# Mutating a minibinder against a sulfite reductase flavoprotein

A serine sits in a short loop on the target, between a methionine and a glycine, where its hydroxyl and backbone both offer hydrogen bonds. Around it lie other loops bearing tyrosines, and helices lined with acidic side chains. This surface belongs to the sulfite reductase [NADPH] flavoprotein alpha-component from Pseudomonadota.

Target sequence: MHDTITILVATMSGTAEMLADDLADKLAGAGLTARVRRMDEIQAADIAPGLYLVCSSTYGVGEIPANGQALYDALQASRPDLDGVRYGVISLGDSLYPQTFCFGGRHFDELLAALGAQRIGTRLEHDTRSGRYPEDAAAEWLETWLPQASLAQPC

Starting binder: QTMREEQLEHFELKMEYLRERARQFGGERLAKPRRSMRIVAAMLERFLAVARANPGESPEALTELRGLLDF

Structure prediction before any mutation:
């Protein structure tokens, strides 16, 4: 496998970015190439066929963090065909707000799927009140996700 | 009052969480997210100081602050 995994980060306080950086290190240790990209640094046209991880916290009352809003709005407006895009989703939330728990990543999941992208595996929904660091939960999830991502390769 | 106390406690826990995470992650590669965590924690500290100095303050301000944070 010579695919690059692009990790798209939506965060306000920085927690999802720290998580994404940790994931990139773990993927590199497994012999995979990963790039971390903040969503405010990428345009809708930059999303080419390939393998992605969406790593997002949940803003306010269930919104996408502000740094991801422009990408989301551009995708929603232009509605590109994302056939060939494969992705996983890691979403952070807080169970004190159960009505909007982990909605940040859920919004991206629903939009990408509606545009023809293929979600690999389940969406990880991590509760920041769980007592676990998100890095530990994500590492455990990745053990299941990576084999599924390999099986879903388009060739 | 009890609802206000719960919201202030929740914001304090968020502040403490951000400071702990910023302290645990060193190195230049993570300097930017570490700085973001410290800035948000400092904002929460100042808000909490004002809220505690003004105990009759409306719960709308607390709801608005929640709407400006991520989790």
């Amino acid at each position: 496998m010579h695919d690059t995994i692009t990790i798209l980060v939506a965060t306000m306080s920085g927690t999802a970015e720290m998580l994404a950086d940790d994931l990139a290190d773990k993927l590199a240790g497994a012999g995979l190439t990963a790039r971390v990209r903040r969503m405010d640094e990428i345009q809708a046209a930059d999303i080419a066929p390939g393998l992605y991880l969406v790593c997002s916290s949940t803003y306010g009352v269930g919104e996408i963090p502000a740094n991801g809003q422009a990408l989301y709005d551009a995708l929603q407006a232009s509605r590109p065909d994302l056939d060939g895009v494969r992705y996983g989703v890691i979403s952070l939330g807080d169970s004190l707000y159960p009505q909007t728990f982990c909605f940040g990543g859920r919004h991206f999941d629903e939009l990408l799927a509606a545009l023809g992208a293929q979600r690999i595996g389940t969406r990880l929904e991590h509760d920041t009140r769980s007592g676990r660091y998100p890095e530990d939960a994500a590492a455990e999830w990745l053990e299941t996700w990576l084999p599924q991502a390999s099986l879903a390769q388009p060739c | 009052q009890t609802m206000r106390e719960e919201q202030l406690e929740h914001f304090e826990l968020k502040m403490e969480y951000l400071r702990e995470r910023a302290r645990q992650f060193g190195g230049e590669r993570l300097a930017k997210p570490r700085r973001s965590m410290r800035i948000v924690a400092a904002m929460l500290e100042r808000f909490l100081a004002v809220a505690r100095a003004n105990p009759g303050e409306s719960p709308e301000a607390l709801t608005e602050l929640r709407g400006l944070l991520d989790f």

The binder has 71 residues, with three helices and a short tail that lies among the target's loops. Every structure and binding outcome here comes from computation, not from experiment. Each candidate adds one mutation to the best design so far, the incumbent, and is compared with it.

## R66→K

The binder's R66, in helix 3, rests against the target's V61 and Y97. Would you expect R66→K to help this binder engage the target?

Prediction: No, it should hinder engagement.

The candidate has no reliable modelled pose. Lysine keeps the charge, so the position may depend on arginine's flat guanidinium group, which suits packing against a ring.

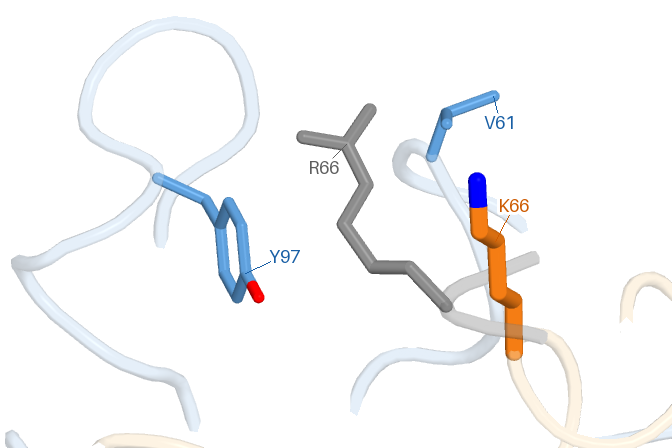
R66→K laid onto the earlier pose, with the old side chain gray, the new one orange, and target residues V61 and Y97 blue. Only one of the repeated predictions is pictured each time, with dashes for its possible hydrogen bonds; the discussion ignores those that don't recur across predictions.

## L69→A in the starting design

In the binder's tail, L69 makes a backbone-to-backbone hydrogen bond with the target's G60. Does L69→A strengthen predicted binding?

Prediction: No, binding gets weaker.

The model cannot place this candidate confidently. Alanine could make the same backbone bond, so the contacts do not explain the loss.

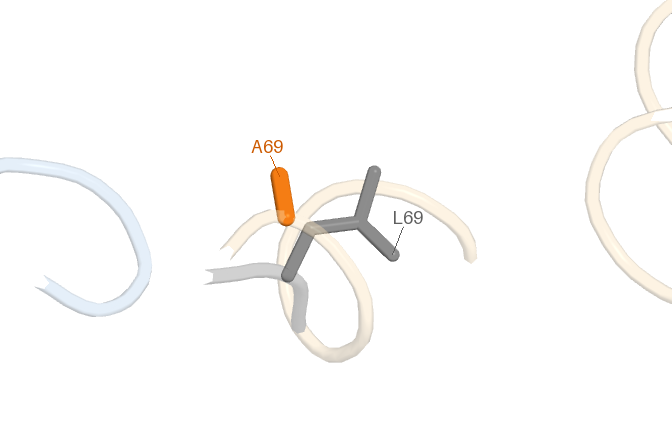
Close-up of L69→A, with no target residue near enough to draw.

## F71→H

The binder's terminal F71 bonds backbone to backbone with the target's T58 and lies against its G93, D94 and Y97. Would F71→H leave the binder binding any differently from the incumbent in the model?

Prediction: Yes, more weakly.

No dependable pose emerges. Histidine's smaller, rigid ring may give up packing without bringing its nitrogens to suitable partners.

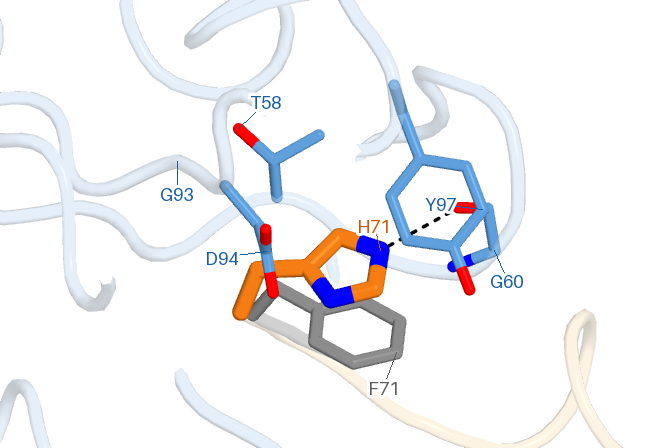
F71→H among target residues T58, G60, G93, D94 and Y97.

## F25→Q

F25, in the loop after the binder's first helix, touches the target's M18 and E135. Would you expect F25→Q to help engagement?

Prediction: Yes, it should help.

Q25 has no lasting contact with the target, and the gains appear nearby. The binder's Y17 hydrogen-bonds to target E135, while its R21 meets target M18 and forms a salt bridge with D22. Binder H10 and F71 lose their packing with target L96 and Y97, respectively. Removing the ring may let helix 1 settle against this acidic patch. The candidate becomes the incumbent.

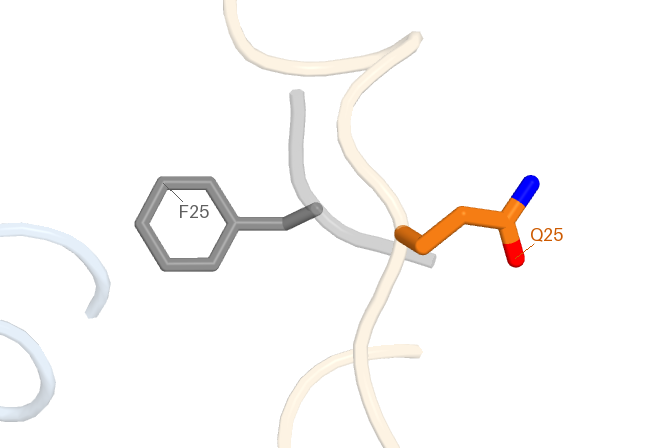
F25→Q with the old binder laid onto the new pose and no target residue near enough to draw.

## L69→Y

The binder's L69 still meets the target only through its backbone bond to G60. Does L69→Y strengthen predicted binding?

Prediction: No, binding gets much weaker.

The candidate's placement is uncertain. A large ring might crowd the tail, but alanine has also cost something here, so bulk cannot be the whole explanation.

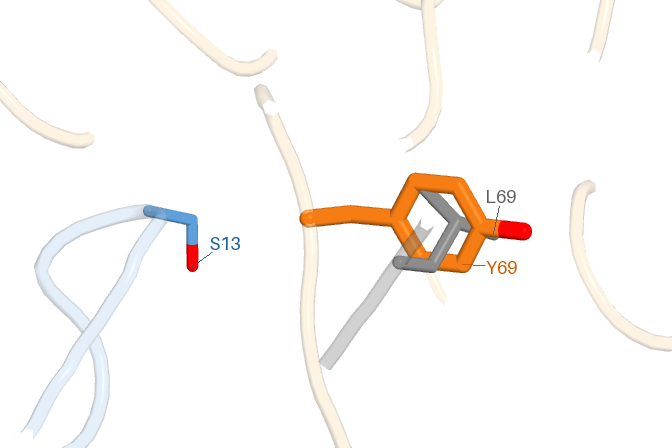
L69→Y beside target residue S13.

## Y17→S

In helix 1, the binder's Y17 lies against the target's Y133 and P134 and hydrogen-bonds to its E135. Would Y17→S change modelled binding relative to the incumbent?

Prediction: Yes, it binds far more weakly.

The model finds no convincing arrangement. Serine keeps a hydroxyl, but it is probably too short to reach the glutamate, and it has no ring to cover the tyrosine and proline.

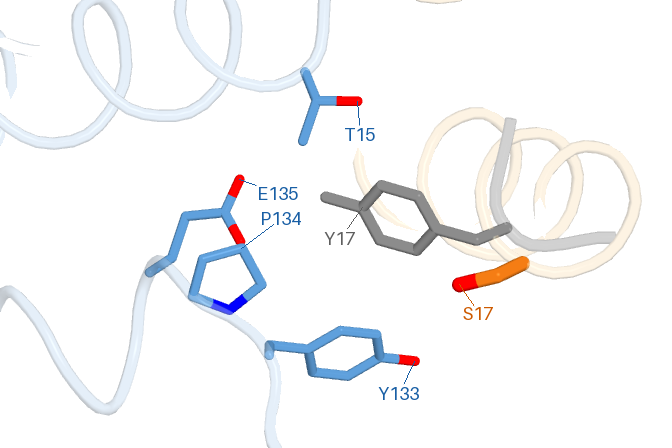
Y17→S with target residues T15, Y133, P134 and E135.

## L69→A alongside Q25

This mutation returns in a binder that now carries Q25, with L69 bonded to the backbone of target G60. Would you expect L69→A to help engagement here?

Prediction: No, it should hinder engagement severely.

Again the pose is unresolved. Leucine may help hold the tail in shape in this design, a role that its target contacts would not reveal.

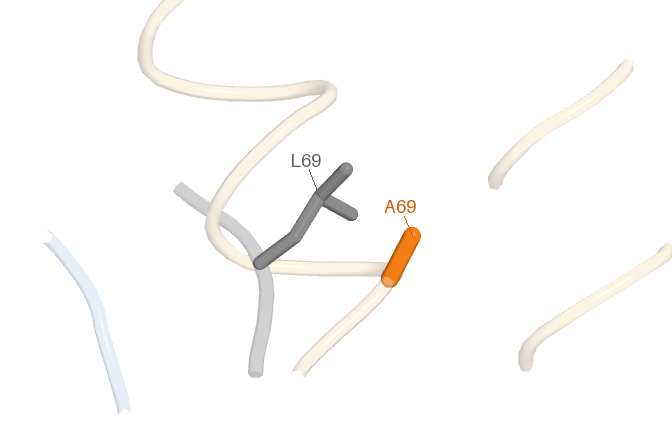
L69→A, with no target residue within drawing range.

## L30→A

The binder's L30, in helix 2, leans on the target's M18 and D21. Does L30→A strengthen predicted binding?

Prediction: No, binding gets much weaker.

The candidate cannot be positioned with confidence. Leucine is a natural nonpolar partner for methionine, and a lone methyl group probably leaves a gap.

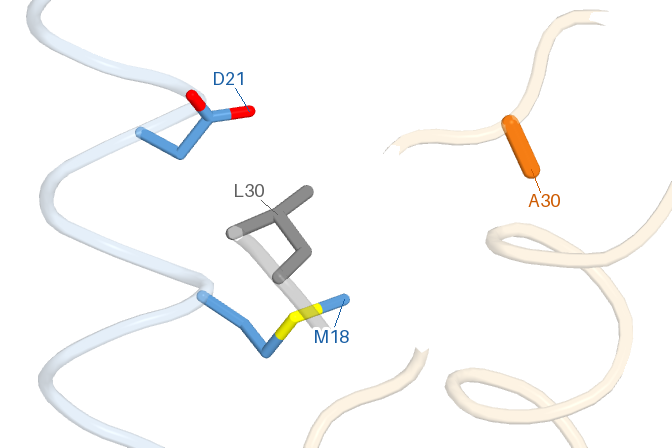
L30→A laid onto the earlier pose, with target residues M18 and D21.

## R66→I

In the incumbent, R66 hydrogen-bonds to the backbone of target G60 and lies against target Y97. Would R66→I leave modelled binding any different?

Prediction: Yes, it is far weaker.

No trustworthy pose results. Isoleucine is short and branched, and its side chain cannot donate a hydrogen bond. Together with the lysine result, this suggests that the site favors arginine's combination of reach, flat surface and donors.

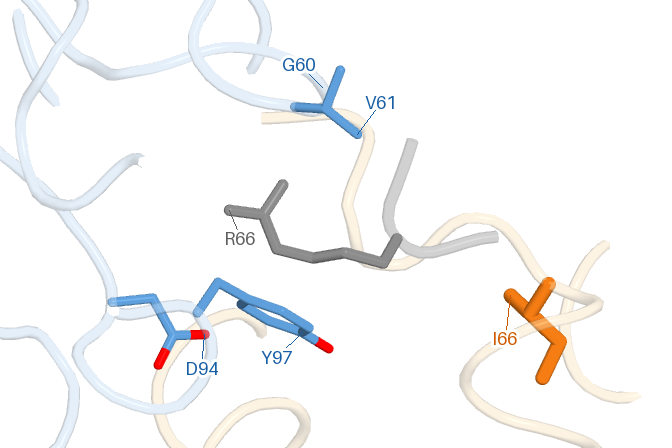
R66→I laid onto the earlier pose, with target residues G60, V61, D94 and Y97.

## D70→M

The binder's D70 hydrogen-bonds to the backbone of target M12 and S13 and to the hydroxyls of S13 and S57. It also nestles against target M12, S57 and Y59. Would you expect D70→M to help engagement?

Prediction: No, it should hinder engagement severely.

The model loses confidence in the pose. Backbone NH groups and hydroxyls make a good nest for a carboxylate, and methionine would likely leave those donors unsatisfied.

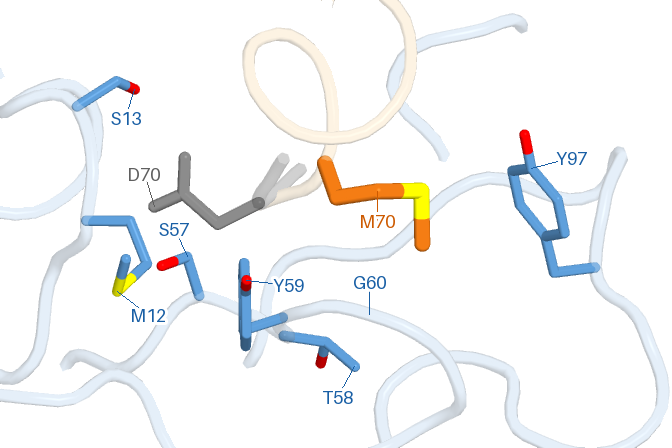
D70→M among target residues M12, S13, S57, T58, Y59, G60 and Y97.

## F71→Q

The binder's F71 keeps its backbone bond with target T58 and now touches target G93, D94 and T128. Does F71→Q strengthen predicted binding?

Prediction: Yes, it strengthens binding.

Q71 retains the T58 bond, fits against target T58, G93, D94 and Y97, and adds a hydrogen bond to the G60 backbone. Its flexible amide may reach a partner that the rings of phenylalanine and histidine cannot.

The pose also shifts, so the gain may not be purely local. Binder E9 forms a salt bridge with target R129, and binder K14 hydrogen-bonds to target S13 and T15. The binder loses its H10 bond to target D94, its R29 salt bridge to D21 and its L30 contact with M18. Q71 joins Q25 in the incumbent.

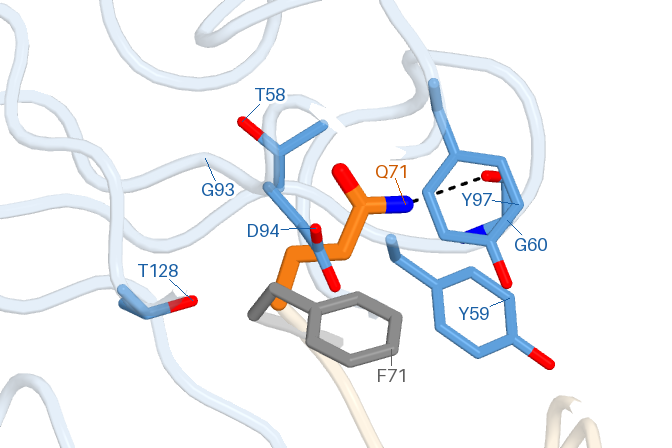
F71→Q among target residues T58, Y59, G60, G93, D94, Y97 and T128.

## P33→A

P33, in the binder's second helix, has no consistent target contact in the current pose. Would P33→A leave the binder binding any differently in the model?

Prediction: Yes, more strongly.

A33 touches the target's M18. Alanine also restores the backbone NH that proline lacks, which may steady the helix. Farther away, binder M3 meets target L96, E6 gains a backbone hydrogen bond with target R129, and Q7 bonds to target Y97. Binder K14, Y17 and R34 lose contacts with target T15, M18 and D21, respectively. A33 is carried forward.

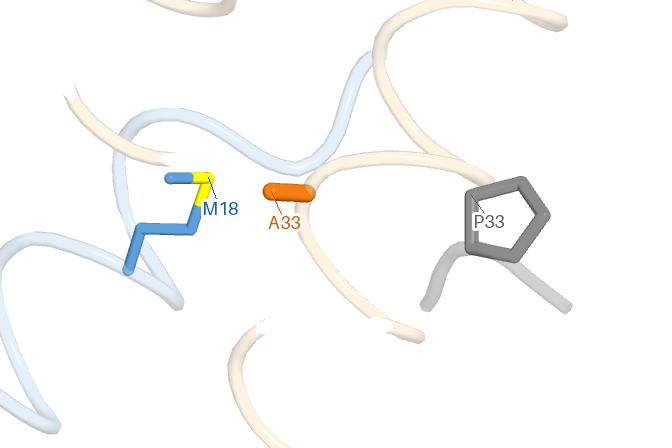
P33→A with the old binder laid onto the new pose, beside target residue M18.

## D70→G

The binder's D70 still holds its hydrogen bonds to target M12, S13 and S57, and rests against Y59. Would you expect D70→G to help engagement?

Prediction: No, it should hinder engagement.

G70 only grazes the target's T58 and Y59, and the hydrogen bonds are gone. Binder M43 also loses touch with target M12 and S13, while binder H10 trades packing on target T128 for D94. With both glycine and methionine faring worse, the missing carboxylate is the likely common cause.

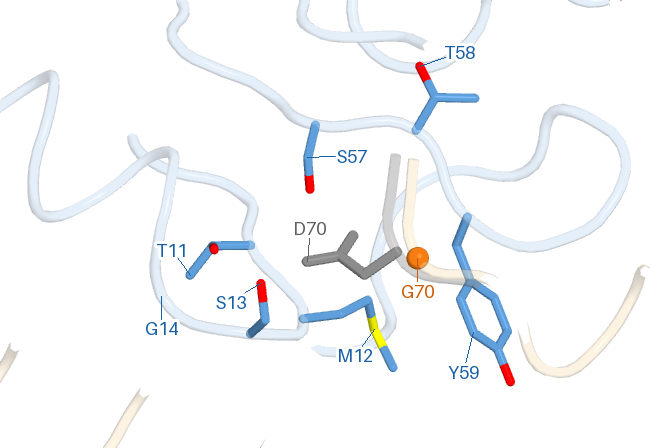
D70→G with target residues T11, M12, S13, G14, S57, T58 and Y59.

## L69→A alongside Q25, A33 and Q71

The binder's L69 now touches target Y97 as well as bonding to the G60 backbone. Does L69→A strengthen predicted binding in this setting?

Prediction: No, binding stays about the same.

A69 keeps the backbone bond and gives up Y97, and binder H10 loses its contact with target T128. The mutation that hurt earlier is now tolerated, perhaps because the revised interface holds the tail well enough without leucine. The incumbent keeps L69.

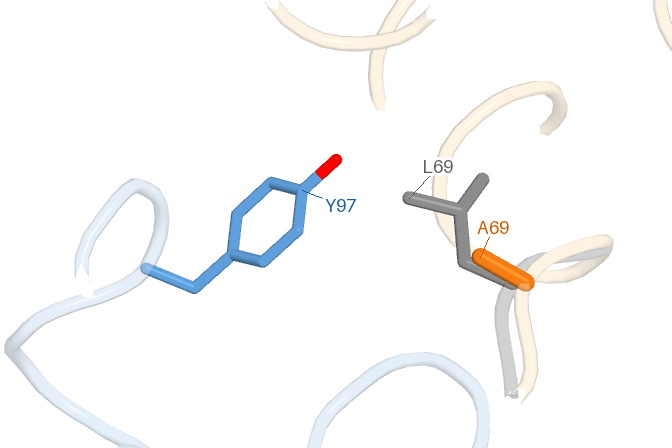
L69→A beside target residue Y97.

## F11→Y

F11, in the binder's first helix, makes no regular contact with the target. Would F11→Y leave modelled binding any different from the incumbent's?

Prediction: No, essentially no different.

Y11 also stays clear of the target, although neighboring H10 gains packing against target D94. The added hydroxyl appears to have no partner across the interface, and F11 stays.

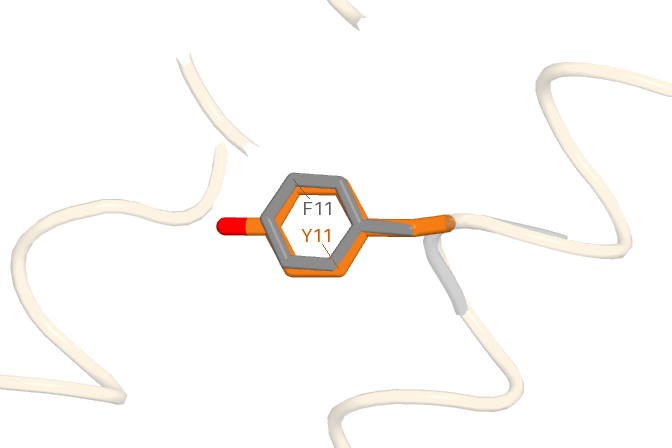
F11→Y, with no target residue close enough to show.

## Q71→R

The binder's Q71 makes backbone-to-backbone bonds with target T58 and G93, hydrogen-bonds to the G60 backbone, and fits against T58, G93, D94 and Y97. Would you expect Q71→R to help engagement?

Prediction: No, it should hinder engagement.

R71 keeps the bonds to T58 and G60 but loses the G93 bond and the packing against T58. Binder H10 gains packing against target D94, while binder R66 loses its own bond to G60. A longer, charged side chain may crowd this pocket and compete with R66.

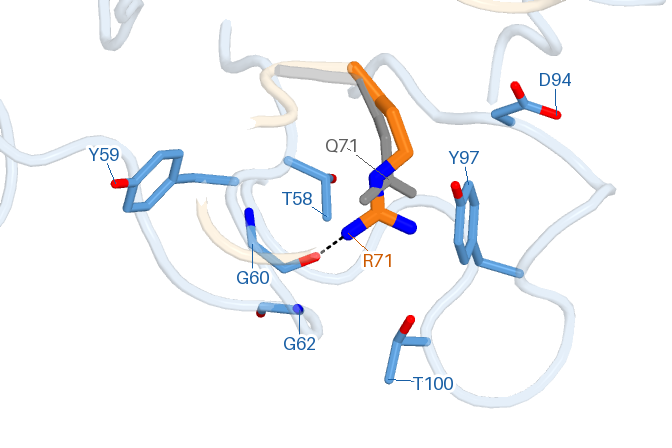
Q71→R among target residues T58, Y59, G60, G62, D94, Y97 and T100.

## The resulting design

The best design carries F25→Q, F71→Q and P33→A. Its predicted binding is far better than the starting binder's, and its interface is modelled with confidence.

Final binder: QTMREEQLEHFELKMEYLRERARQQGGERLAKARRSMRIVAAMLERFLAVARANPGESPEALTELRGLLDQ

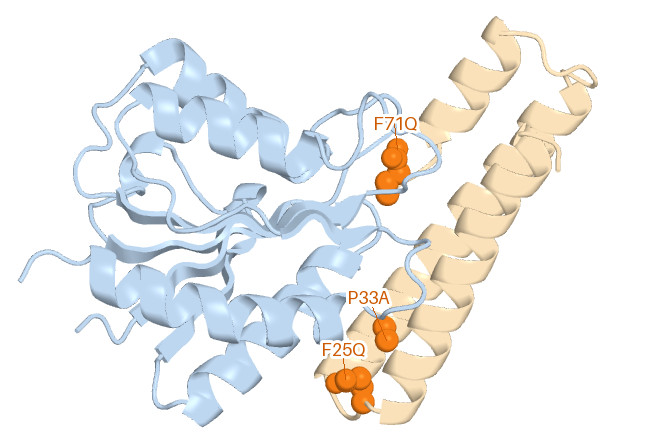
The final complex, with the target pale blue, the binder pale orange, and side chains that differ from the start as orange spheres.

## What this target wants

The predictions favor a tail anchored by well-matched polar side chains. Binder position 70 needs a small carboxylate for the target's M12, S13 and S57. Position 71 does best with a neutral, flexible glutamine near the target's T58, G60 and G93. Arginine at 66 spans the target's G60, V61, Y97 and T100.

On the helices, the predictions favor tyrosine at binder position 17, against target Y133, P134 and E135. Glutamine is preferred to phenylalanine at 25, and alanine to proline at 33, beside target M18. The binder's R21, R29 and K32 pair with target acids, and its E9 with target R129, though no candidate tests these salt bridges directly.

The substitutions to avoid, on these predictions, are lysine or isoleucine at binder position 66, methionine or glycine at 70, histidine or arginine at 71, and serine at 17. Alanine at 30 and tyrosine at 69 are also costly, though each is tested only before the pose shifts. Leucine remains the safer choice at 69, because the predicted cost of alanine there depends on the rest of the binder.